# Fitting a nanobody to the loops of a salmonid V-set protein

How do you grip a patch of protein that is greasy in one place, acidic in another, and little more than backbone in between? That was the problem posed by this immunoglobulin V-set domain-containing protein from Salmoninae. Its site was mostly loops, mixing leucine and valine with glutamate, glycine and serine.

Here is the target: MYILATAVCLLGFASAQKVTNLNSCLTKEQNLRMDCEYELTALSPVPTCTYNLENNVVGSTDPAMSPDPTFKNRGTVTIMEGSTTCRLNLTGLSDDKPKNFTCTIKQKETVSKSSIVEKKLLLPCSAWSEHGSMLMMTVTSLVLLLEAKWL

And here is the starting nanobody: EVQLQASGGGLVQAGGSLRLSCAASGRLSGVLAIAWFRQAPGKEREFVTAIRLLRNSTSYTDSVKGRFTISRDNAKNTVYLEMNSLKPEDTAVYYCATTRAGGGLDYYKESDYAYWGQGTQVTVSS

We number each chain sequentially, with no antibody scheme, and every change is in the binder. No experiment stands behind what follows: structures and binding outcomes alike are predictions.

At the start, the binder's L28 and L53 lay against target L40 and L43, while R27 and R55 formed salt bridges with target E39 and E81, respectively. Each new design was built on the best design so far and compared with it.

## G30→N and L32→I

The G30→N, L32→I variant was predicted to be a stronger binder than the start. Both changes lay in CDR1. Position 30 had no steady contact before or after, and I32 kept target G82 but let go of S83. Elsewhere, the binder's V31, N56 and D73 picked up target L43, V46 and S44, while R27 lost its salt bridge. Perhaps the loop had resettled, but we cannot credit either change alone. Both were carried forward.

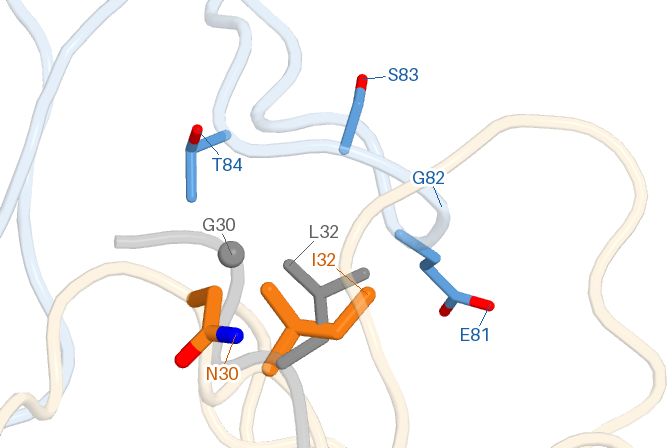
L32→I and G30→N near target G82 and S83, with old side chains gray, new ones orange and target residues blue. Here and below, any dashes link polar atoms that lie close in one sampled model; the text follows the consensus of the predictions, so the two can differ.

## R52→I, R55→Y and Y107→L

Introduced together, R52→I, R55→Y and Y107→L produced a large loss in predicted binding. Look at what they replaced: both CDR2 arginines had formed salt bridges with target E81, and Y107 in CDR3 had hydrogen-bonded to its backbone. The variant had no reliable pose, plausibly because that acid had lost its positive partners.

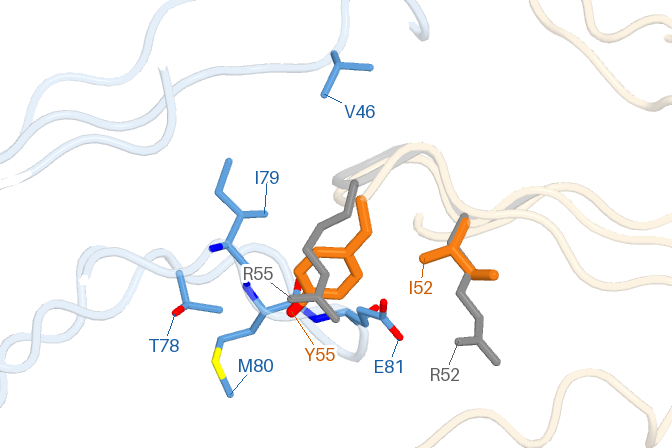
R55→Y and R52→I laid onto the earlier pose, near target I79 and E81.

## R27→F and L53→H

The design with R27→F and L53→H showed a large drop in computed affinity and could not be placed with confidence. R27 in CDR1 had had no steady partner, whereas L53 in CDR2 had rested on target L43. A polar histidine may have suited that greasy neighbor poorly.

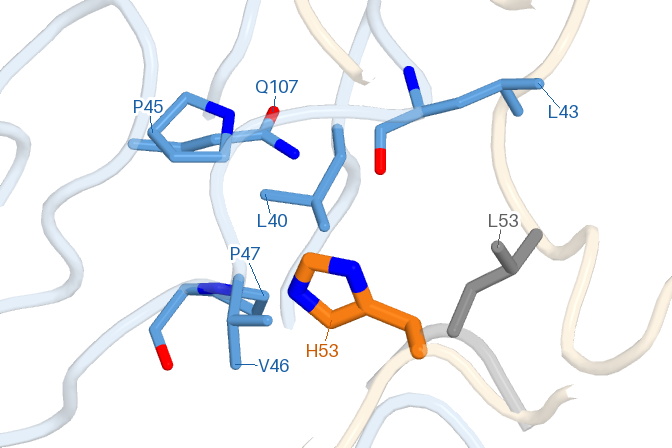
L53→H laid onto the earlier pose, near target L40 and L43.

## L28→I and G102→P

After L28→I and G102→P, predicted binding deteriorated. Position 28 moved from target L43 to T41 and A42. In CDR3, G102 had shared a backbone hydrogen bond with target G82, which proline, lacking an amide hydrogen, only grazed. New contacts from the binder's S29 to target E39 and L40 apparently did not compensate.

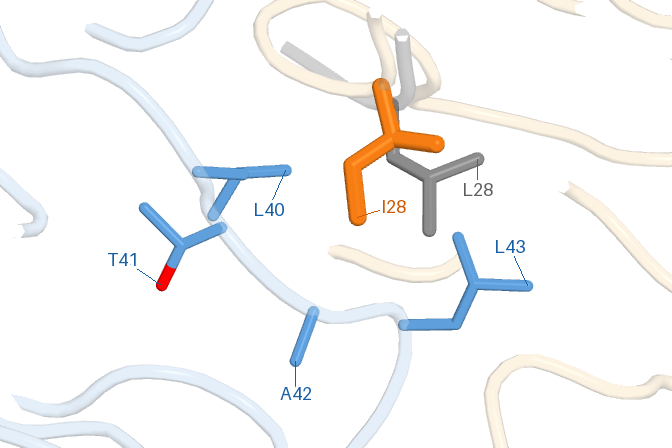
L28→I beside target T41, A42 and L43.

## L28→I, S29→Y and G102→P

With L28→I, S29→Y and G102→P, the modelled complex seemed more tightly bound. I28 covered target T41, A42 and L43, and the backbone bond to target G82 passed to the binder's G103. Notice that only Y29 separated this design from the previous one, so the tyrosine made the difference in this setting. Yet it merely brushed target E39 and L40, and its own contacts hardly explained the gain. All three changes were kept.

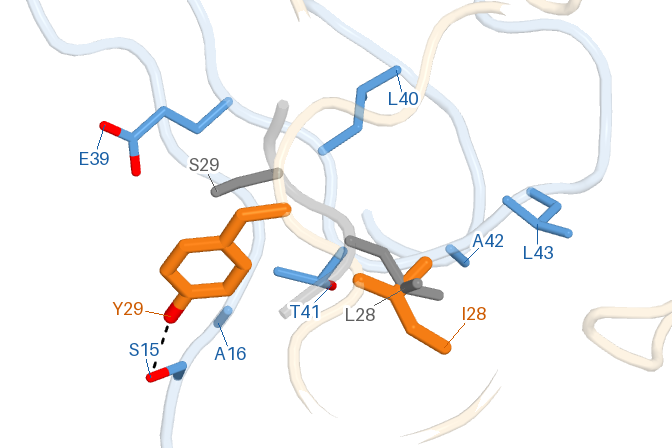
L28→I and S29→Y along target E39 to L43.

## G104→N and K109→L

The G104→N, K109→L variant was predicted to bind about as well as the best design so far. Neither CDR3 position had a steady target contact before or after, which may explain the tolerance. The binder's R55 gained contact with target I79, but the changes were not retained.

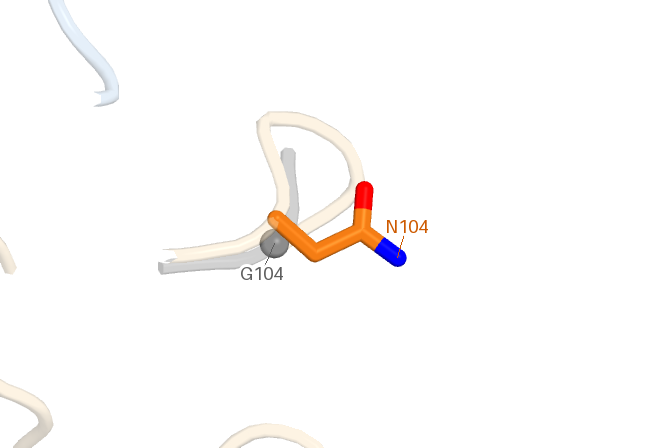
G104→N, with no target residue close enough to draw.

## N56→W and G103→T

Introducing N56→W and G103→T produced a large loss in computed binding. W56 in CDR2 still lay on target V46, and T103 kept the backbone bond to target G82, but the binder's framework R72 lost its contact with V46. The bulky indole may have crowded it, or threonine may have strained CDR3; the contacts left the size of the loss unexplained.

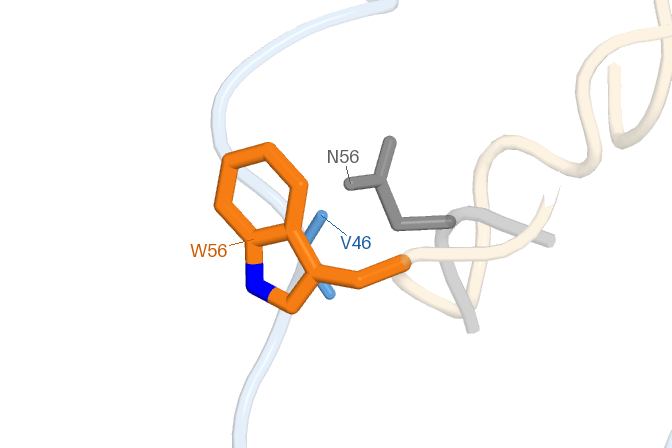
N56→W beside target V46.

## R27→F and D112→S

For R27→F with D112→S, the prediction was a gain in affinity. Where R27 had lacked a steady partner, F27 lightly touched target S15, and position 112 in CDR3 stayed out of contact. The binder's R55 gained packing on target I79, but such modest shifts offered little explanation. Both changes went forward. F27's presence here also made L53→H the likelier cause of that earlier loss.

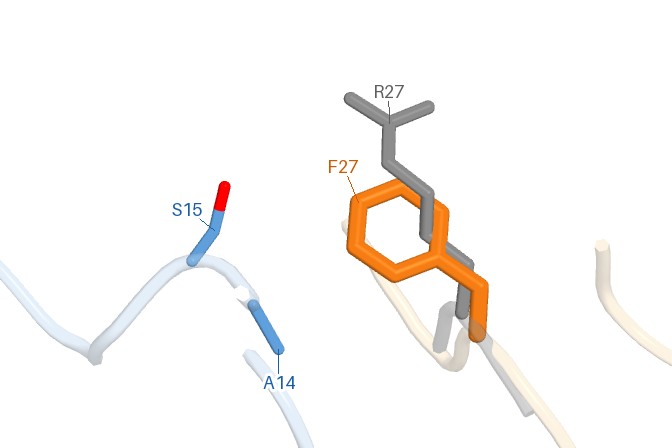
R27→F near target A14 and S15.

## L54→W and R55→K

After L54→W and R55→K in CDR2, predicted binding deteriorated sharply. L54 had rested on target T84, whereas tryptophan spread across L40, L43, V46 and P47. K55 formed a salt bridge with target E81 but gave up I79. Meanwhile, the binder's framework R72 lost packing on target S44 and V46, and A75 lost its hydrogen bond to target K108. The large ring may have made its contacts by displacing others.

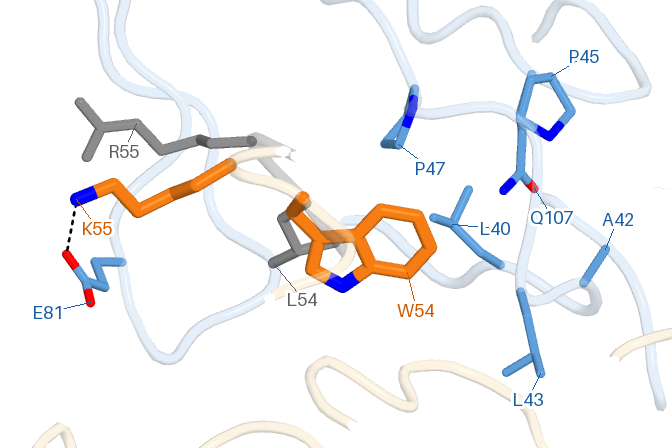
L54→W and R55→K near target L40, L43, P47 and E81.

## I28→L, Y29→S and N30→K

With I28→L, Y29→S and N30→K, the modelled complex seemed more loosely bound. In the best design so far, Y29 now hydrogen-bonded to target E39, while N30 lay against E39 and T84 and bonded to the backbone of L40. S29 kept only packing on target E39, and L28 and K30 made glancing contact. A positive charge near the acid apparently could not replace those well-placed hydrogen bonds.

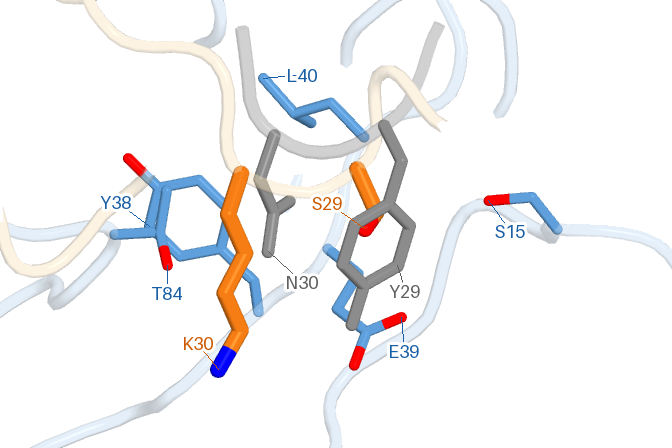
Y29→S and N30→K near target E39, L40 and T84.

## I28→L and L54→S

The I28→L, L54→S variant was predicted to be a much weaker binder. L28 only skimmed the target's T41 and A42, where I28 had packed, and little S54 brushed several residues without replacing leucine's hold on target T84. The binder's A75 again lost its bond to target K108. Serine may have left too much space unfilled.

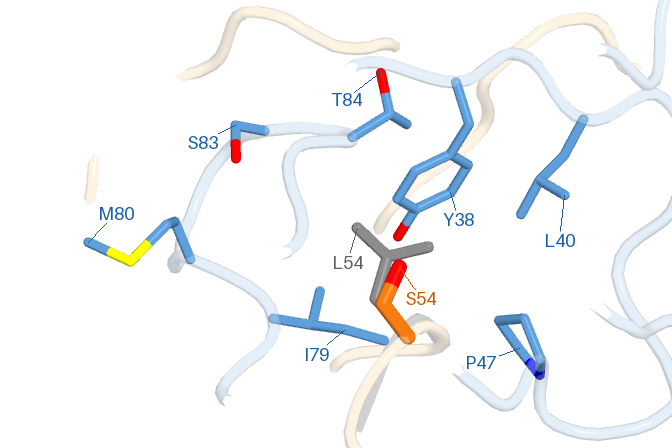
L54→S among target Y38, P47, I79 and T84.

## N30→S, L54→M and R55→K

Together, N30→S, L54→M and R55→K produced a large loss in predicted binding and left no dependable pose. These swaps look conservative, but the original residues had engaged target L40, T84 and E81, respectively. Keeping polarity, greasiness and charge was apparently not enough when the shapes changed.

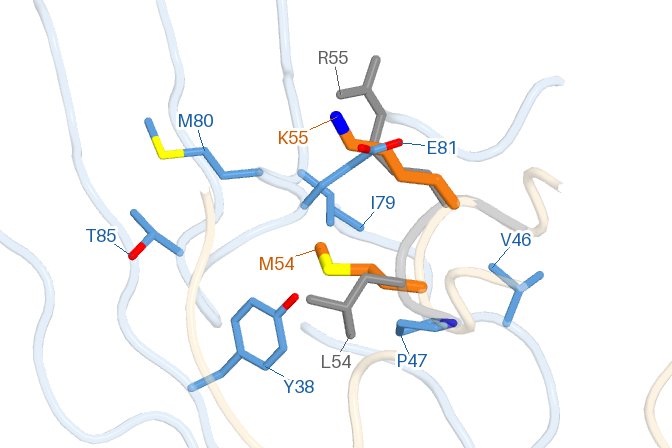
L54→M and R55→K laid onto the earlier pose, near target P47, I79 and E81.

## F27→Y, I32→R and I34→T

For F27→Y, I32→R and I34→T, computed affinity fell steeply, and the pose became uncertain. In CDR1, F27 and I34 had only grazed the target, while I32 had sat against target G82. A long, charged arginine may have fitted poorly there, though threonine could also have unsettled the binder itself.

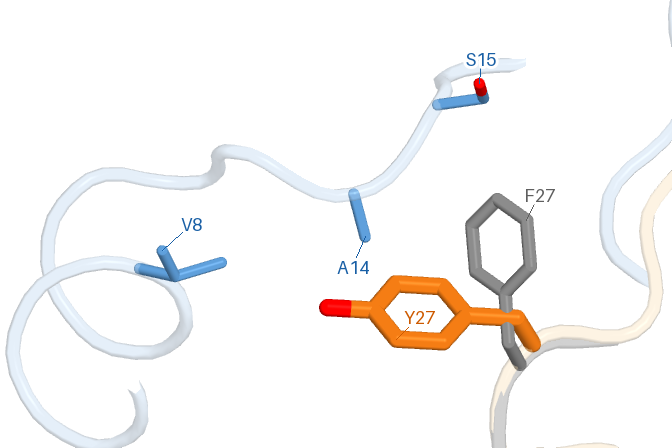
F27→Y laid onto the earlier pose, near target A14 and S15.

## Y29→D, I34→S and R55→Y

After Y29→D, I34→S and R55→Y, predicted binding deteriorated greatly, with no trustworthy pose. Think about the charges: aspartate replaced a hydrogen-bond partner of target E39, inviting repulsion, and tyrosine removed a positive charge beside target E81. Either could have mattered, as could shrinking I34.

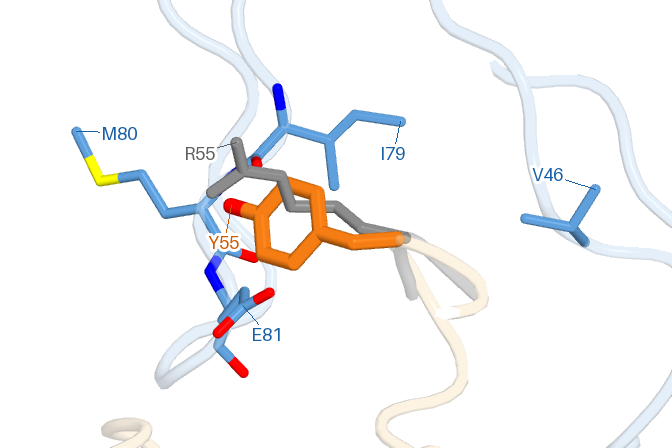
R55→Y laid onto the earlier pose, near target I79 and E81.

## Y29→S, N30→G and I32→L

With Y29→S, N30→G and I32→L, the modelled complex seemed far more loosely bound and had no settled pose. The changes removed the side chains bonding to target E39 and L40 and reshaped the one on G82. All three restored starting residues, so the remodelled CDR1 may have come to depend on their replacements.

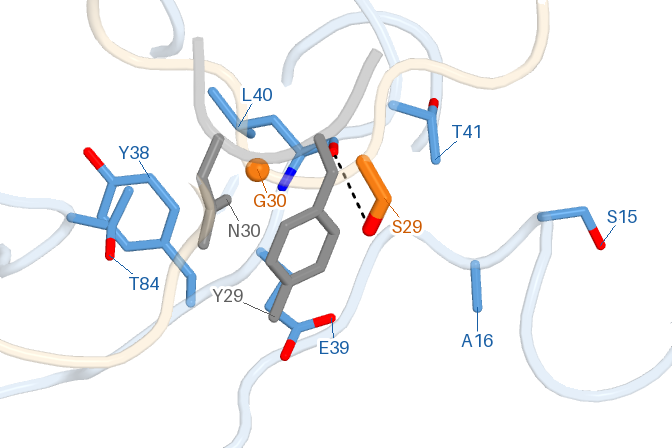
N30→G and Y29→S near target E39, L40 and T84.

## N30→Y, A101→V and L105→N

The N30→Y, A101→V, L105→N variant was predicted to bind far more weakly, and its placement was unresolved. Tyrosine replaced the compact amide at target L40. In CDR3, A101 had packed against target S83, and L105 against E81 and G82. Added bulk or lost nonpolar surface could each have spoiled the fit.

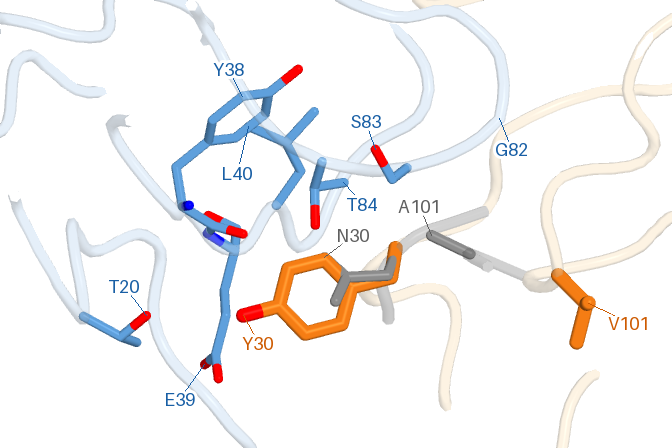
N30→Y and A101→V laid onto the earlier pose, near target E39, L40 and S83.

## R52→L, R55→M and S57→T

Introducing R52→L, R55→M and S57→T produced a large loss in computed binding, without a credible pose. All three CDR2 residues had met target E81, through a salt bridge, packing and a hydrogen bond, respectively. Threonine kept a hydroxyl, but neither leucine nor methionine could balance the acid's charge, a likely cost.

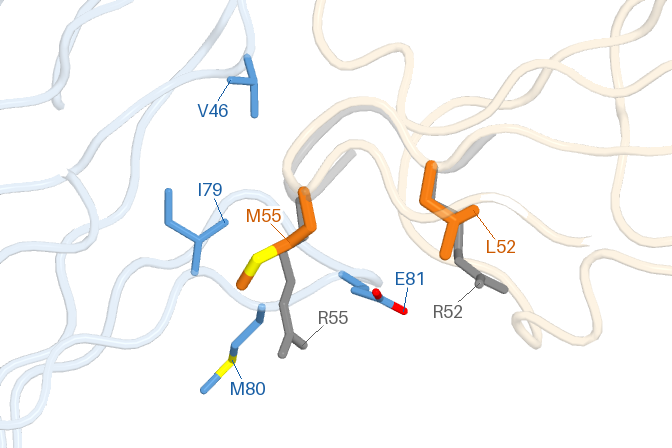
R55→M and R52→L laid onto the earlier pose, near target I79 and E81.

## N30→S and R55→P

For N30→S with R55→P, the prediction was a large loss in affinity, and no convincing pose emerged. Serine may have been too short for asparagine's bond to target L40. Proline removed the long side chain lying on target I79 and E81, and may also have bent CDR2.

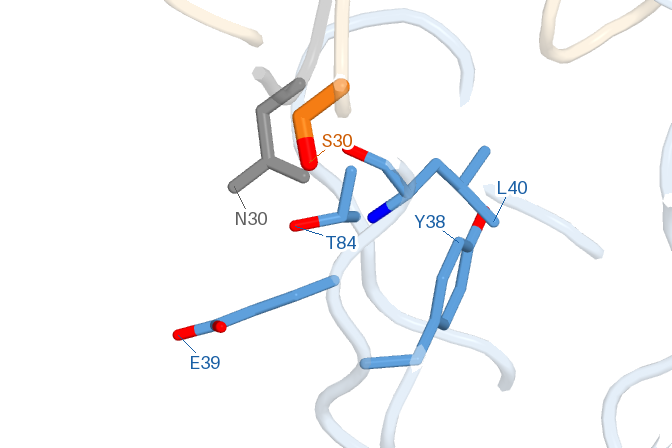
N30→S laid onto the earlier pose, near target E39, L40 and T84.

## What this target wants from a binder

The best design overall carried R27→F, L28→I, S29→Y, G30→N, L32→I, G102→P and D112→S. It had a confidently modelled interface and was predicted to bind far better than the start.

Here is its sequence: EVQLQASGGGLVQAGGSLRLSCAASGFIYNVIAIAWFRQAPGKEREFVTAIRLLRNSTSYTDSVKGRFTISRDNAKNTVYLEMNSLKPEDTAVYYCATTRAPGGLDYYKESSYAYWGQGTQVTVSS

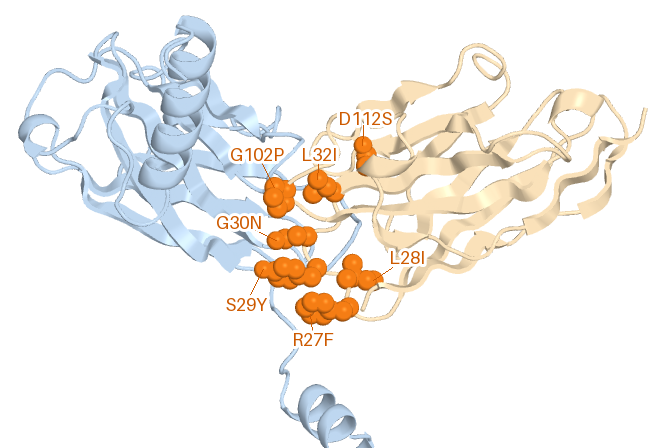
The whole final complex, with the target pale blue, the binder pale orange and side chains differing from the start as orange spheres.

So what should you take away? Because changes came in groups, most single-position preferences remain inferences. Along target E39 to L43, the predictions favored a branched, nonpolar I28 followed by the hydrogen-bonding Y29 and N30. They favored nonpolar V31 and L53 on target L43, and a medium-sized L54 on target T84.

Around target E81, they favored arginines at binder positions 52 and 55, with the hydroxyl of S57 alongside. The binder's I32, A101 and L105 fitted against target E81 to S83, where G103 supplied a backbone bond. Remember the framework too: R72, D73, A75 and N77 held target L43, S44, V46 and K108.

The predictions argued against stripping positive charge from around target E81, placing an acid beside target E39, or putting tryptophan at binder positions 54 or 56. They favored side chains that fitted their own spot while leaving the neighboring contacts intact.